# Side-chain changes in a minibinder against a DUF2513 protein

The target is a DUF2513 domain-containing protein from Methanomicrobiaceae.

Target sequence: MKRDMELVRQILLQIESSTGDDFANIQIENYSPEEIAYHVYLLKDAGLIEAEISYSMDSVKPEDYVIFRMTWAGHDFLDASRDEGLWKKAMGIIGEQVKSAPFDVIKTILVKMIELQLCQAIM

Starting binder sequence: SRRDERLEELRAEFEALQAIIEYELERNRDPPKDVLIRAKEILYIVAREYPDDPEGRVLYDEVFRLLLRVGRFRRRRRERRRRRRRNQ

The predicted pose of the binder on its target:
């Protein structure tokens, strides 16, 4: 299963808006529960969230989860990715490399695009 | 020991929360938010502070399974609501 950066962004947005009792109920239009569980695992593995993961009986595939909170790094990434327009532009520019790039690299690119936009606005 | 006493206290607290959650689920009602938040906190504590304790691992599994049951209940309710809206 390949990494989908829009799903990563959508999961982080839902965690941010959570009331604290919404911990295993992520539903995002056009994504399967399997895709969501895999990306929750990726977010935990990358240190962007704290969660407990349950795996299938053969222990290969993430199946279920309980999400506790977003980490500081998760907040930083979400803040860099918050503007939908800049996000979509960044994903288009990076292209296929976005599927394998470290989250820190993607965040750095987003921050540079925000800086460029700010420089243009004050000129 | 104090560590064993704390784990016993967490288990006793969880059993009280579980009774409330199960009562609501049996009646097709959403459990109280504060009860769910506390159950989630117990999972966090046991996962971090008792990862190698056999009784801690049992409690972890019990809390995790109960919270997953709530999650499935909530998903089923949202699916029924979506179907009703589409059928209107």
């Amino acid at each position: 299963m390949k990494r989908d950066m829009e799903l990563v962004r959508q999961i982080l947005l839902q965690i941010e808006s959570s009331t604290g009792d919404d911990f295993a109920n992520i539903q995002i239009e056009n994504y399967s529960p399997e895709e969501i569980a895999y990306h929750v695992y990726l977010l935990k593995d990358a240190g962007l969230i704290e969660a407990e993961i349950s795996y299938s009986m053969d222990s290969v595939k993430p199946e279920d989860y309980v999400i506790f909170r977003m980490t500081w790094a998760g907040h930083d990434f979400l803040d860099a990715s918050r503007d939908e327009g800049l996000w979509k532009k960044a994903m288009g520019i990076i292209g296929e490399q976005v599927k394998s790039a470290p989250f820190d690299v993607i965040k750095t690119i987003l921050v540079k695009m925000i800086e460029l936009q700010l420089c243009q606005a004050i000129m | 020991s104090r560590r064993d006493e704390r784990l016993e206290e967490l288990r006793a607290e969880f059993e009280a929360l579980q009774a409330i959650i199960e009562y609501e689920l049996e009646r097709n009602r959403d459990p109280p938010k504060d009860v769910l938040i506390r159950a989630k906190e117990i999972l966090y504590i046991v996962a971090r502070e008792y990862p190698d304790d056999p009784e801690g691992r049992v409690l972890y599994d019990e809390v995790f399974r109960l919270l997953l049951r709530v999650g499935r209940f909530r998903r089923r309710r949202r699916e029924r609501r979506r179907r009703r809206r589409r059928n209107q």

All structures and outcomes here come from comparing computed models of the interface, not from measurement.

## Helix 1 and the contacts with the target's strands

Trial 1. How does the p.Leu25Met variant bind the target compared with the starting binder?

Prediction: It binds about as well. Binder position 25 lies in helix 1, where neither leucine nor the more flexible methionine keeps in contact with the target. The starting binder remains the working design, on which the next change is made.

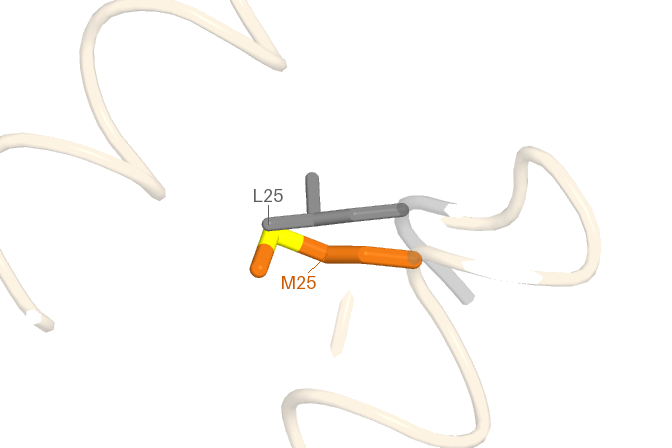
Close-up of p.Leu25Met, with the old side chain gray and the new one orange; target residues, blue in other close-ups, are too distant to be drawn. Each close-up shows one of several predicted models, with close polar atoms joined by dashes; some don't hold up in repeat predictions, and the text doesn't count them.

Trial 2. Will p.Leu43Phe/p.Leu66Phe let the binder engage the target more strongly?

Prediction: Yes, more strongly. In helix 2, binder Phe43 lies against target Glu52, Val66 and Phe68, as the leucine did, and neighbouring binder Tyr44 gains a hydrogen bond to target Arg69. Binder position 66, in helix 3, has no lasting target contact before or after. The larger ring at 43 may cover this largely nonpolar patch better, but the trial does not separate the two changes. Both enter the working design.

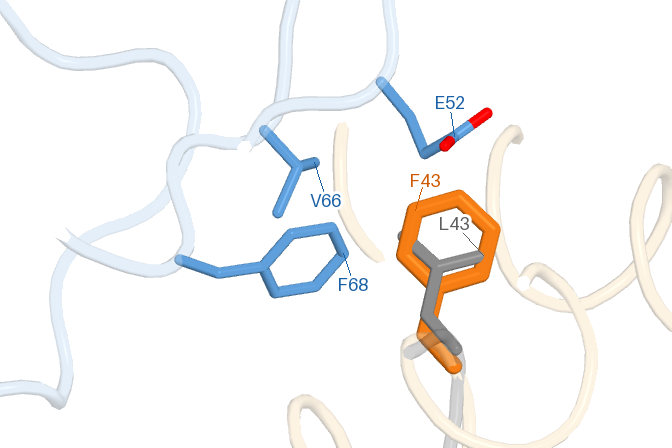
The p.Leu43Phe change beside target Glu52, Val66 and Phe68.

Trial 3. Could you say whether p.Phe64Val is a favourable change for binding the target?

Prediction: No, it is highly unfavourable. Binder Phe64, in helix 3, spans target strand residues Glu52, Ile53, Ser54 and Val66. With valine there, the binder cannot be placed reliably on the target. A short, branched side chain probably cannot bridge the strands as the ring does. Phe64 stays.

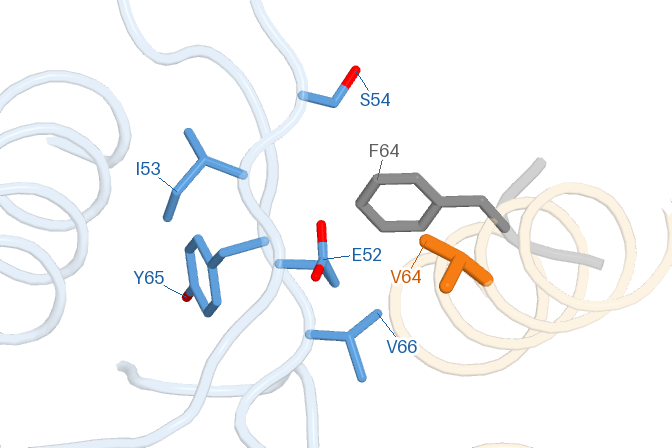
The p.Phe64Val change with target Glu52, Ile53, Ser54, Tyr65 and Val66.

Trial 4. In which direction does p.Phe43Lys/p.Arg72His push binding?

Prediction: Sharply downward. In the working design, Phe43 rests against target Glu52, Val66 and Phe68, while binder Arg72 in helix 3 forms a salt bridge with target Asp64. The variant has no dependable bound arrangement. Lysine brings charge to a largely nonpolar patch, and the mostly neutral histidine is a poor salt-bridge partner, so either could contribute. Neither is kept.

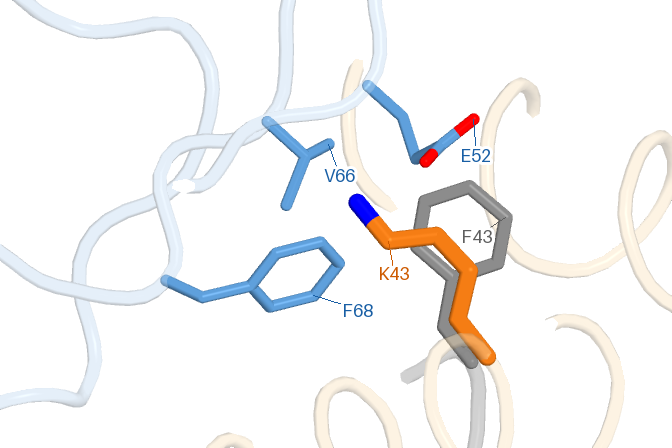
The p.Phe43Lys change near target Glu52, Val66 and Phe68, with the variant laid onto the earlier design's pose.

## The target's loop and the helix 3 face

Trial 5. How does the p.Glu79Gln variant bind compared with the working design?

Prediction: It binds much as the working design does. Binder Glu79, late in helix 3, hydrogen-bonds to Gln27 in the target's loop, whereas the uncharged glutamine only brushes it. This peripheral bond appears to contribute little, and the working design keeps Glu79.

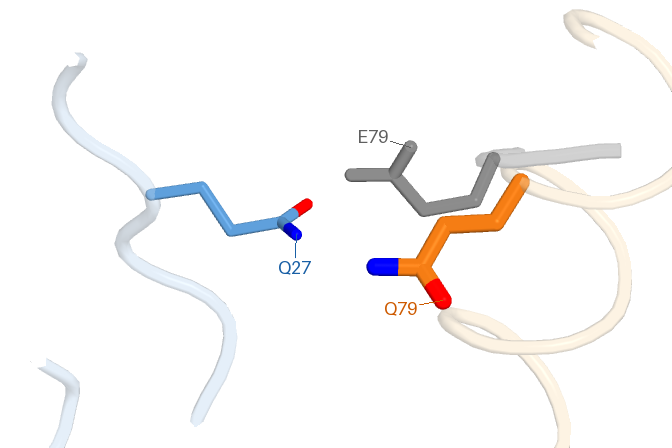
The p.Glu79Gln change beside target Gln27.

Trial 6. Will p.Ile37Leu give the binder a stronger hold on the target?

Prediction: Yes, a stronger one. Binder position 37, in helix 2, sits against target loop residues Gly20 and Asp21 with either side chain, so the contacts alone do not explain the gain. Leucine branches farther from the backbone than isoleucine and may fit more comfortably against the glycine. Leu37 joins the working design.

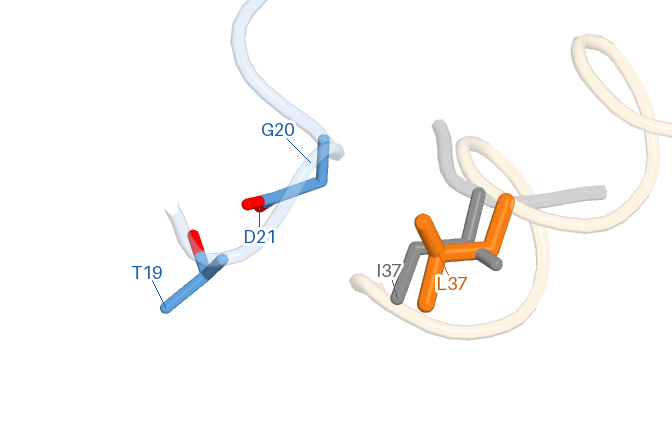
The p.Ile37Leu change with target Thr19, Gly20 and Asp21.

Trial 7. Is p.Glu22Val/p.Tyr60Ala favourable for binding?

Prediction: No, it is very unfavourable. Binder position 22, in helix 1, makes no consistent target contact in either form. Binder Tyr60, in helix 3, both leans on target Glu52 and hydrogen-bonds to it, and alanine does neither.

The rest of the interface shifts too. Binder Lys40 and Phe43 lose target Val66, and binder Ala47 loses target Glu52. Meanwhile binder Leu67 reaches target Val66, and binder Leu68 reaches target Tyr65 and Val66. The contacts make the missing tyrosine a suspect, though this pair alone cannot settle the cause. Both changes are dropped.

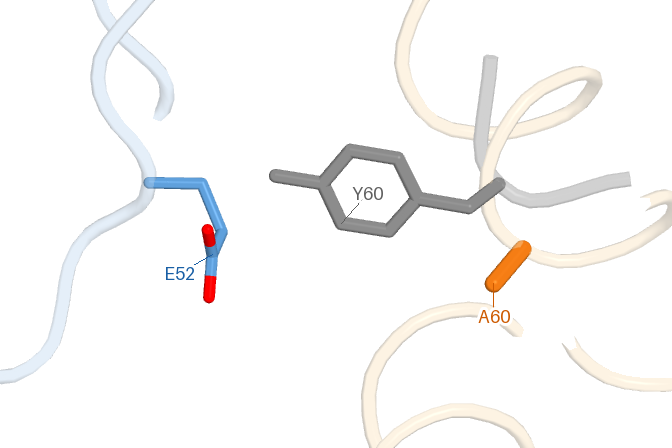
The p.Tyr60Ala change beside target Glu52.

Trial 8. Which way does p.Phe64His/p.Arg75Lys move binding?

Prediction: Far downward. Binder Phe64 covers target Glu52, Ile53, Ser54, Tyr65 and Val66. Farther along helix 3, Arg75 lies along target Ala24, Asn25 and Gln27 and hydrogen-bonds to the Asn25 backbone. The variant's position on the target is uncertain. Histidine is smaller and more polar than phenylalanine, while lysine keeps arginine's charge but lacks its flat, hydrogen-bonding head. Either difference may matter, and the working design is unchanged.

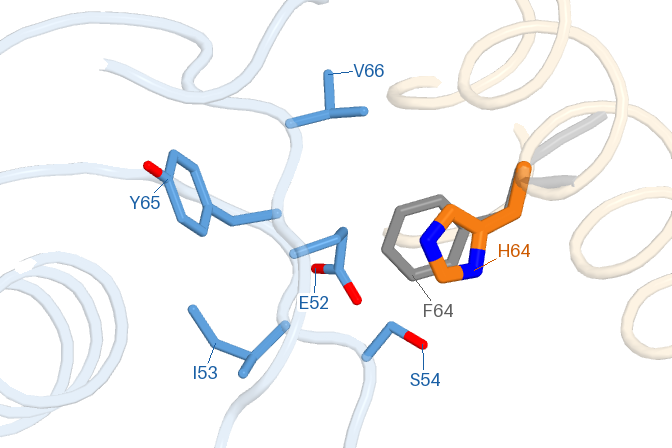
The p.Phe64His change near target Glu52, Ile53, Ser54, Tyr65 and Val66, with the variant superimposed on the earlier design's pose.

Trial 9. How does binding by the p.Leu37Thr variant compare with that of the working design?

Prediction: It is much weaker. Binder Leu37 nestles against target Gly20 and Asp21, but threonine yields no trustworthy model of the complex. Being shorter and more polar than either leucine or isoleucine, it probably offers this loop too little nonpolar surface. Leu37 is retained.

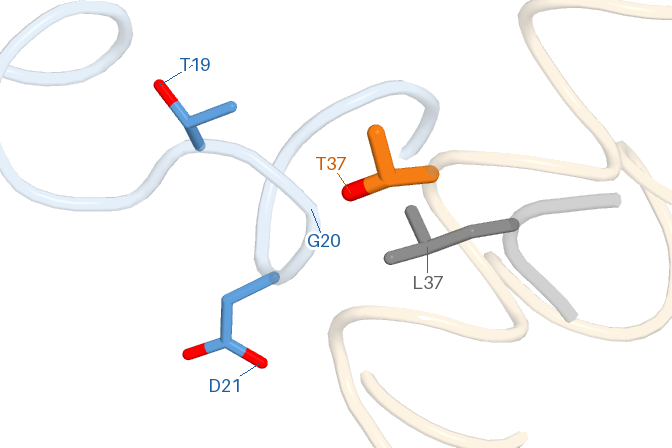
The p.Leu37Thr change with target Thr19, Gly20 and Asp21.

## Where helices 2 and 3 cross the target's strands

Trial 10. Will p.Tyr60His/p.Leu67Ile let the binder engage the target more strongly?

Prediction: No, less strongly. Binder His60 still hydrogen-bonds to target Glu52 but loses the close packing that tyrosine provides. Also in helix 3, Ile67 keeps the leucine's contact with target Phe23 and adds target Val66. A hydrogen bond alone may be insufficient at binder position 60, although isoleucine, which suits helices less well than leucine, could also carry a cost. Neither change is adopted.

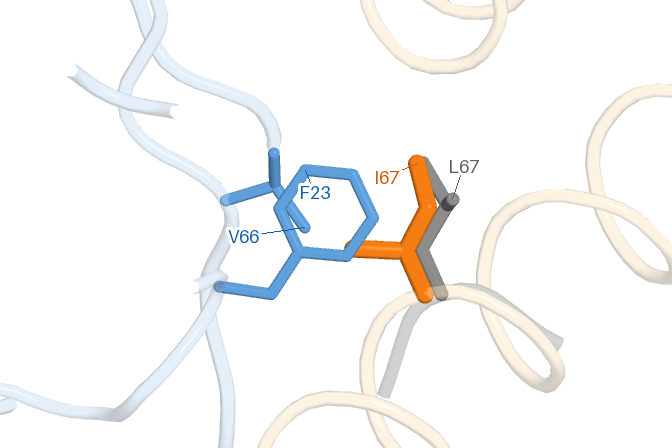
The p.Leu67Ile change with target Phe23 and Val66.

Trial 11. Could you say whether p.Lys40Arg/p.Phe64Trp favours binding?

Prediction: No, it is strongly unfavourable. Binder Lys40, in helix 2, runs past target Phe23, Val66 and Phe68 and hydrogen-bonds to the backbone of target Gly20 and Ile67, linking loop and strand. Binder Phe64 covers the adjacent strand surface. Both replacements are bulkier, and no convincing bound structure emerges. Crowding is a plausible reason, but it cannot be assigned to either change. The working design keeps both original residues.

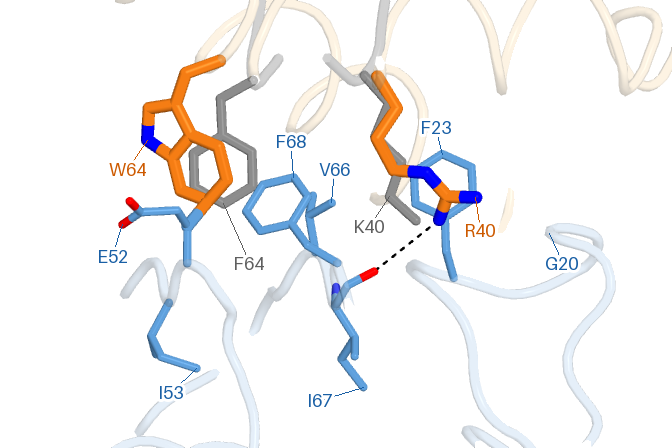
The p.Lys40Arg/p.Phe64Trp changes among target Gly20, Phe23, Glu52, Ile53, Val66, Ile67 and Phe68.

Trial 12. In which direction does p.Phe43Lys alone push binding?

Prediction: Steeply downward. The binder gives up the ring that meets target Glu52, Val66 and Phe68, and its placement becomes unreliable even with its Arg72 intact. The lysine is therefore enough to cause a large loss like that in trial 4. Any attraction to target Glu52 seems outweighed by putting a charge where leucine and phenylalanine both fit. Phe43 stays.

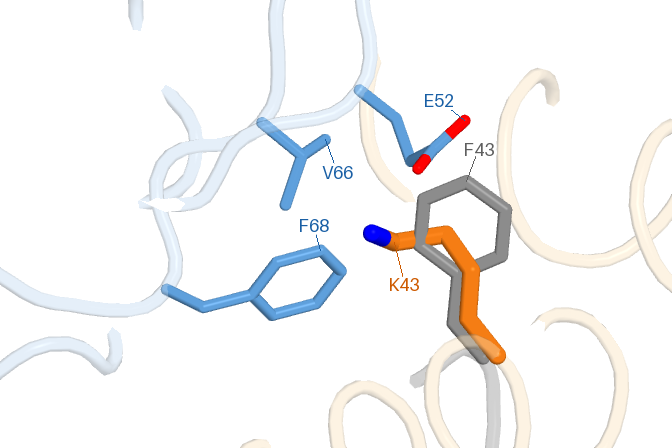
The lone p.Phe43Lys change near target Glu52, Val66 and Phe68, with the variant laid onto the earlier design's pose.

Trial 13. How does the p.Phe64Gly/p.Leu68Met variant bind relative to the working design?

Prediction: It binds far more weakly. Glycine removes the whole side chain with which binder Phe64 spans the target's strands, and it may also loosen helix 3. One turn along, methionine replaces binder Leu68, which touches target Asp64. The new complex is too uncertain for its contacts to be read. The loss agrees with trial 3, but methionine's own effect is unknown. Both changes are discarded.

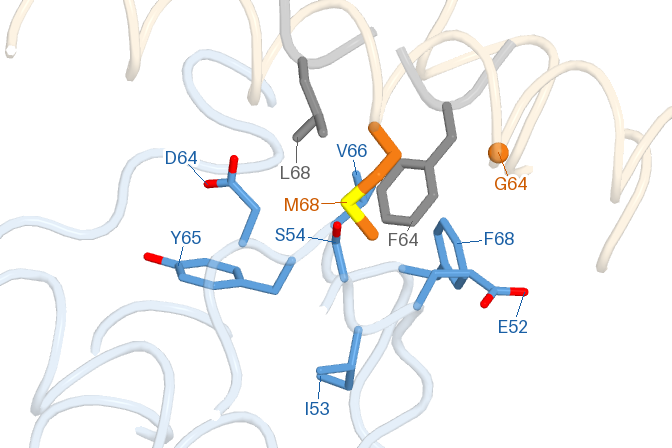
The p.Phe64Gly/p.Leu68Met changes with target Glu52, Ile53, Ser54, Asp64, Tyr65, Val66 and Phe68.

## Around target Asp21, Phe23 and Glu52

Trial 14. Will p.Leu36Gln strengthen the binder's hold on the target?

Prediction: No, it weakens it greatly. Binder Leu36, in helix 2, presses against target Asp21 and Phe23, whereas glutamine only grazes Phe23. Binder Phe64 also loses target Tyr65, and binder Arg78 trades its salt bridge with target Asp22 for hydrogen bonds to target Gln27 and the Asn25 backbone. Binder Arg75 gains a bond to the backbone of target Ala24. These new polar contacts apparently cannot make up for what is lost, and Leu36 remains.

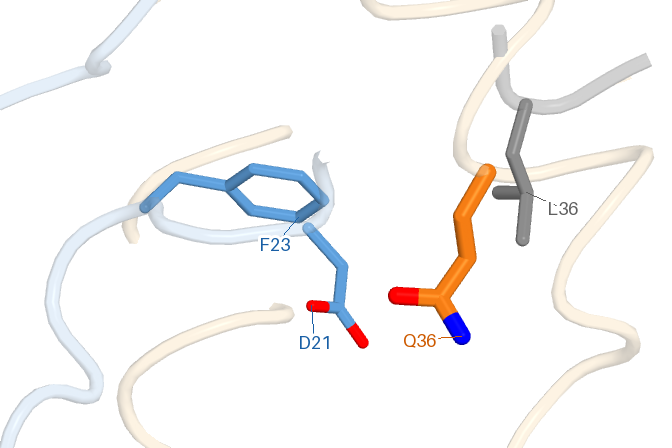
The p.Leu36Gln change beside target Asp21 and Phe23.

Trial 15. Is p.Tyr60Glu a favourable change for binding?

Prediction: No, it is very unfavourable. Binder Glu60 keeps neither the tyrosine's packing nor its hydrogen bond with target Glu52, and the like charges may repel. Binder Lys40 and Phe43 lose target Val66, and the lysine's backbone partner switches from target Ile67 to Phe68. Binder Leu67 and Leu68 pick up target Val66 and Ser54 respectively, seemingly to little benefit. The change is not kept.

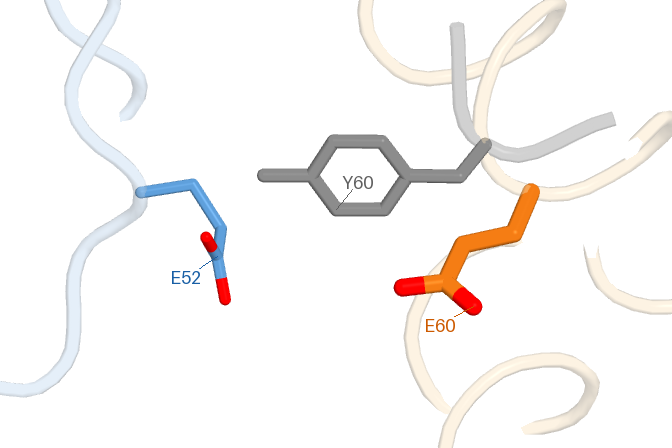
The p.Tyr60Glu change beside target Glu52.

Trial 16. Which way does p.Tyr60Ala move binding on its own?

Prediction: A long way downward. Binder Ala60 loses touch with target Glu52, and the rearrangement of trial 7 recurs: helix 2 gives up contacts with target Val66 and Glu52, while helix 3 gains others with target Tyr65 and Val66. A large loss thus needs neither p.Glu22Val nor a repelling charge. The tyrosine probably helps seat both helices on the strands, and it stays in the working design.

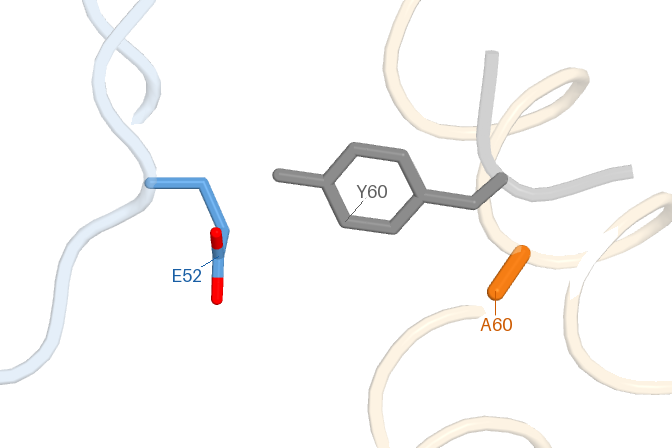
The lone p.Tyr60Ala change beside target Glu52.

Trial 17. How does the p.Leu36Ala/p.Glu79Arg variant bind compared with the working design?

Prediction: It binds more weakly. Binder Ala36 only skims target Asp21 and Phe23, which leucine contacts fully. Binder position 79 has just a glancing contact with target Gln27, before and after. Reduced packing at 36 would be consistent with trial 14, but the charge reversal is not tested separately. Neither change is carried forward.

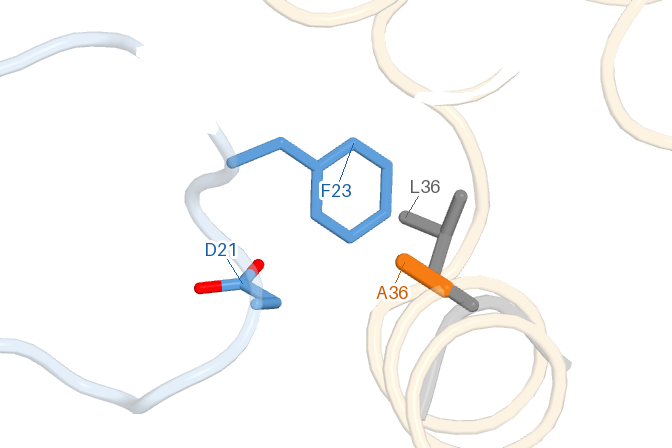
The p.Leu36Ala change beside target Asp21 and Phe23.

## The whole interface

The best design carries p.Ile37Leu/p.Leu43Phe/p.Leu66Phe. It is predicted to bind far better than the starting binder, and its interface is modelled with confidence.

Final binder sequence: SRRDERLEELRAEFEALQAIIEYELERNRDPPKDVLLRAKEIFYIVAREYPDDPEGRVLYDEVFRFLLRVGRFRRRRRERRRRRRRNQ

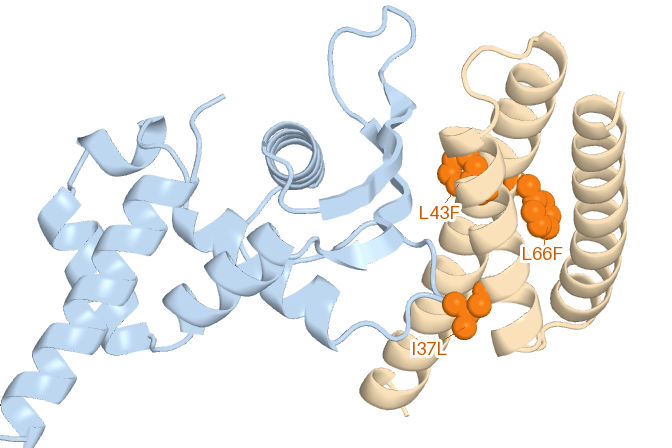
The final complex, with the target pale blue, the binder pale orange and the side chains of p.Ile37Leu/p.Leu43Phe/p.Leu66Phe as orange spheres.

Against the target's strands, the predictions favour aromatic binder side chains. Phe64 spans the surface from target Glu52 across to Val66, and binder Tyr60 offers target Glu52 both a ring and a hydrogen bond. Binder position 43 suits a large nonpolar residue, with phenylalanine the preferred choice when paired with binder Phe66.

Against the target's loop, they favour leucine at binder positions 36 and 37. Binder Lys40, which links the target's loop and strand backbones, looks worth preserving, although it is never changed alone. Binder Tyr44, Arg74, Arg75 and Arg78 add polar contacts whose individual value is untested, while binder positions 25 and 79 tolerate the conservative changes tried.

The predictions favour avoiding a small side chain at binder position 60 or 64, an acid at 60, lysine at 43, and polar replacements at 36 or 37. Although this face of the target is rich in acidic residues, it appears to want well-fitted rings and leucines at the heart of the interface.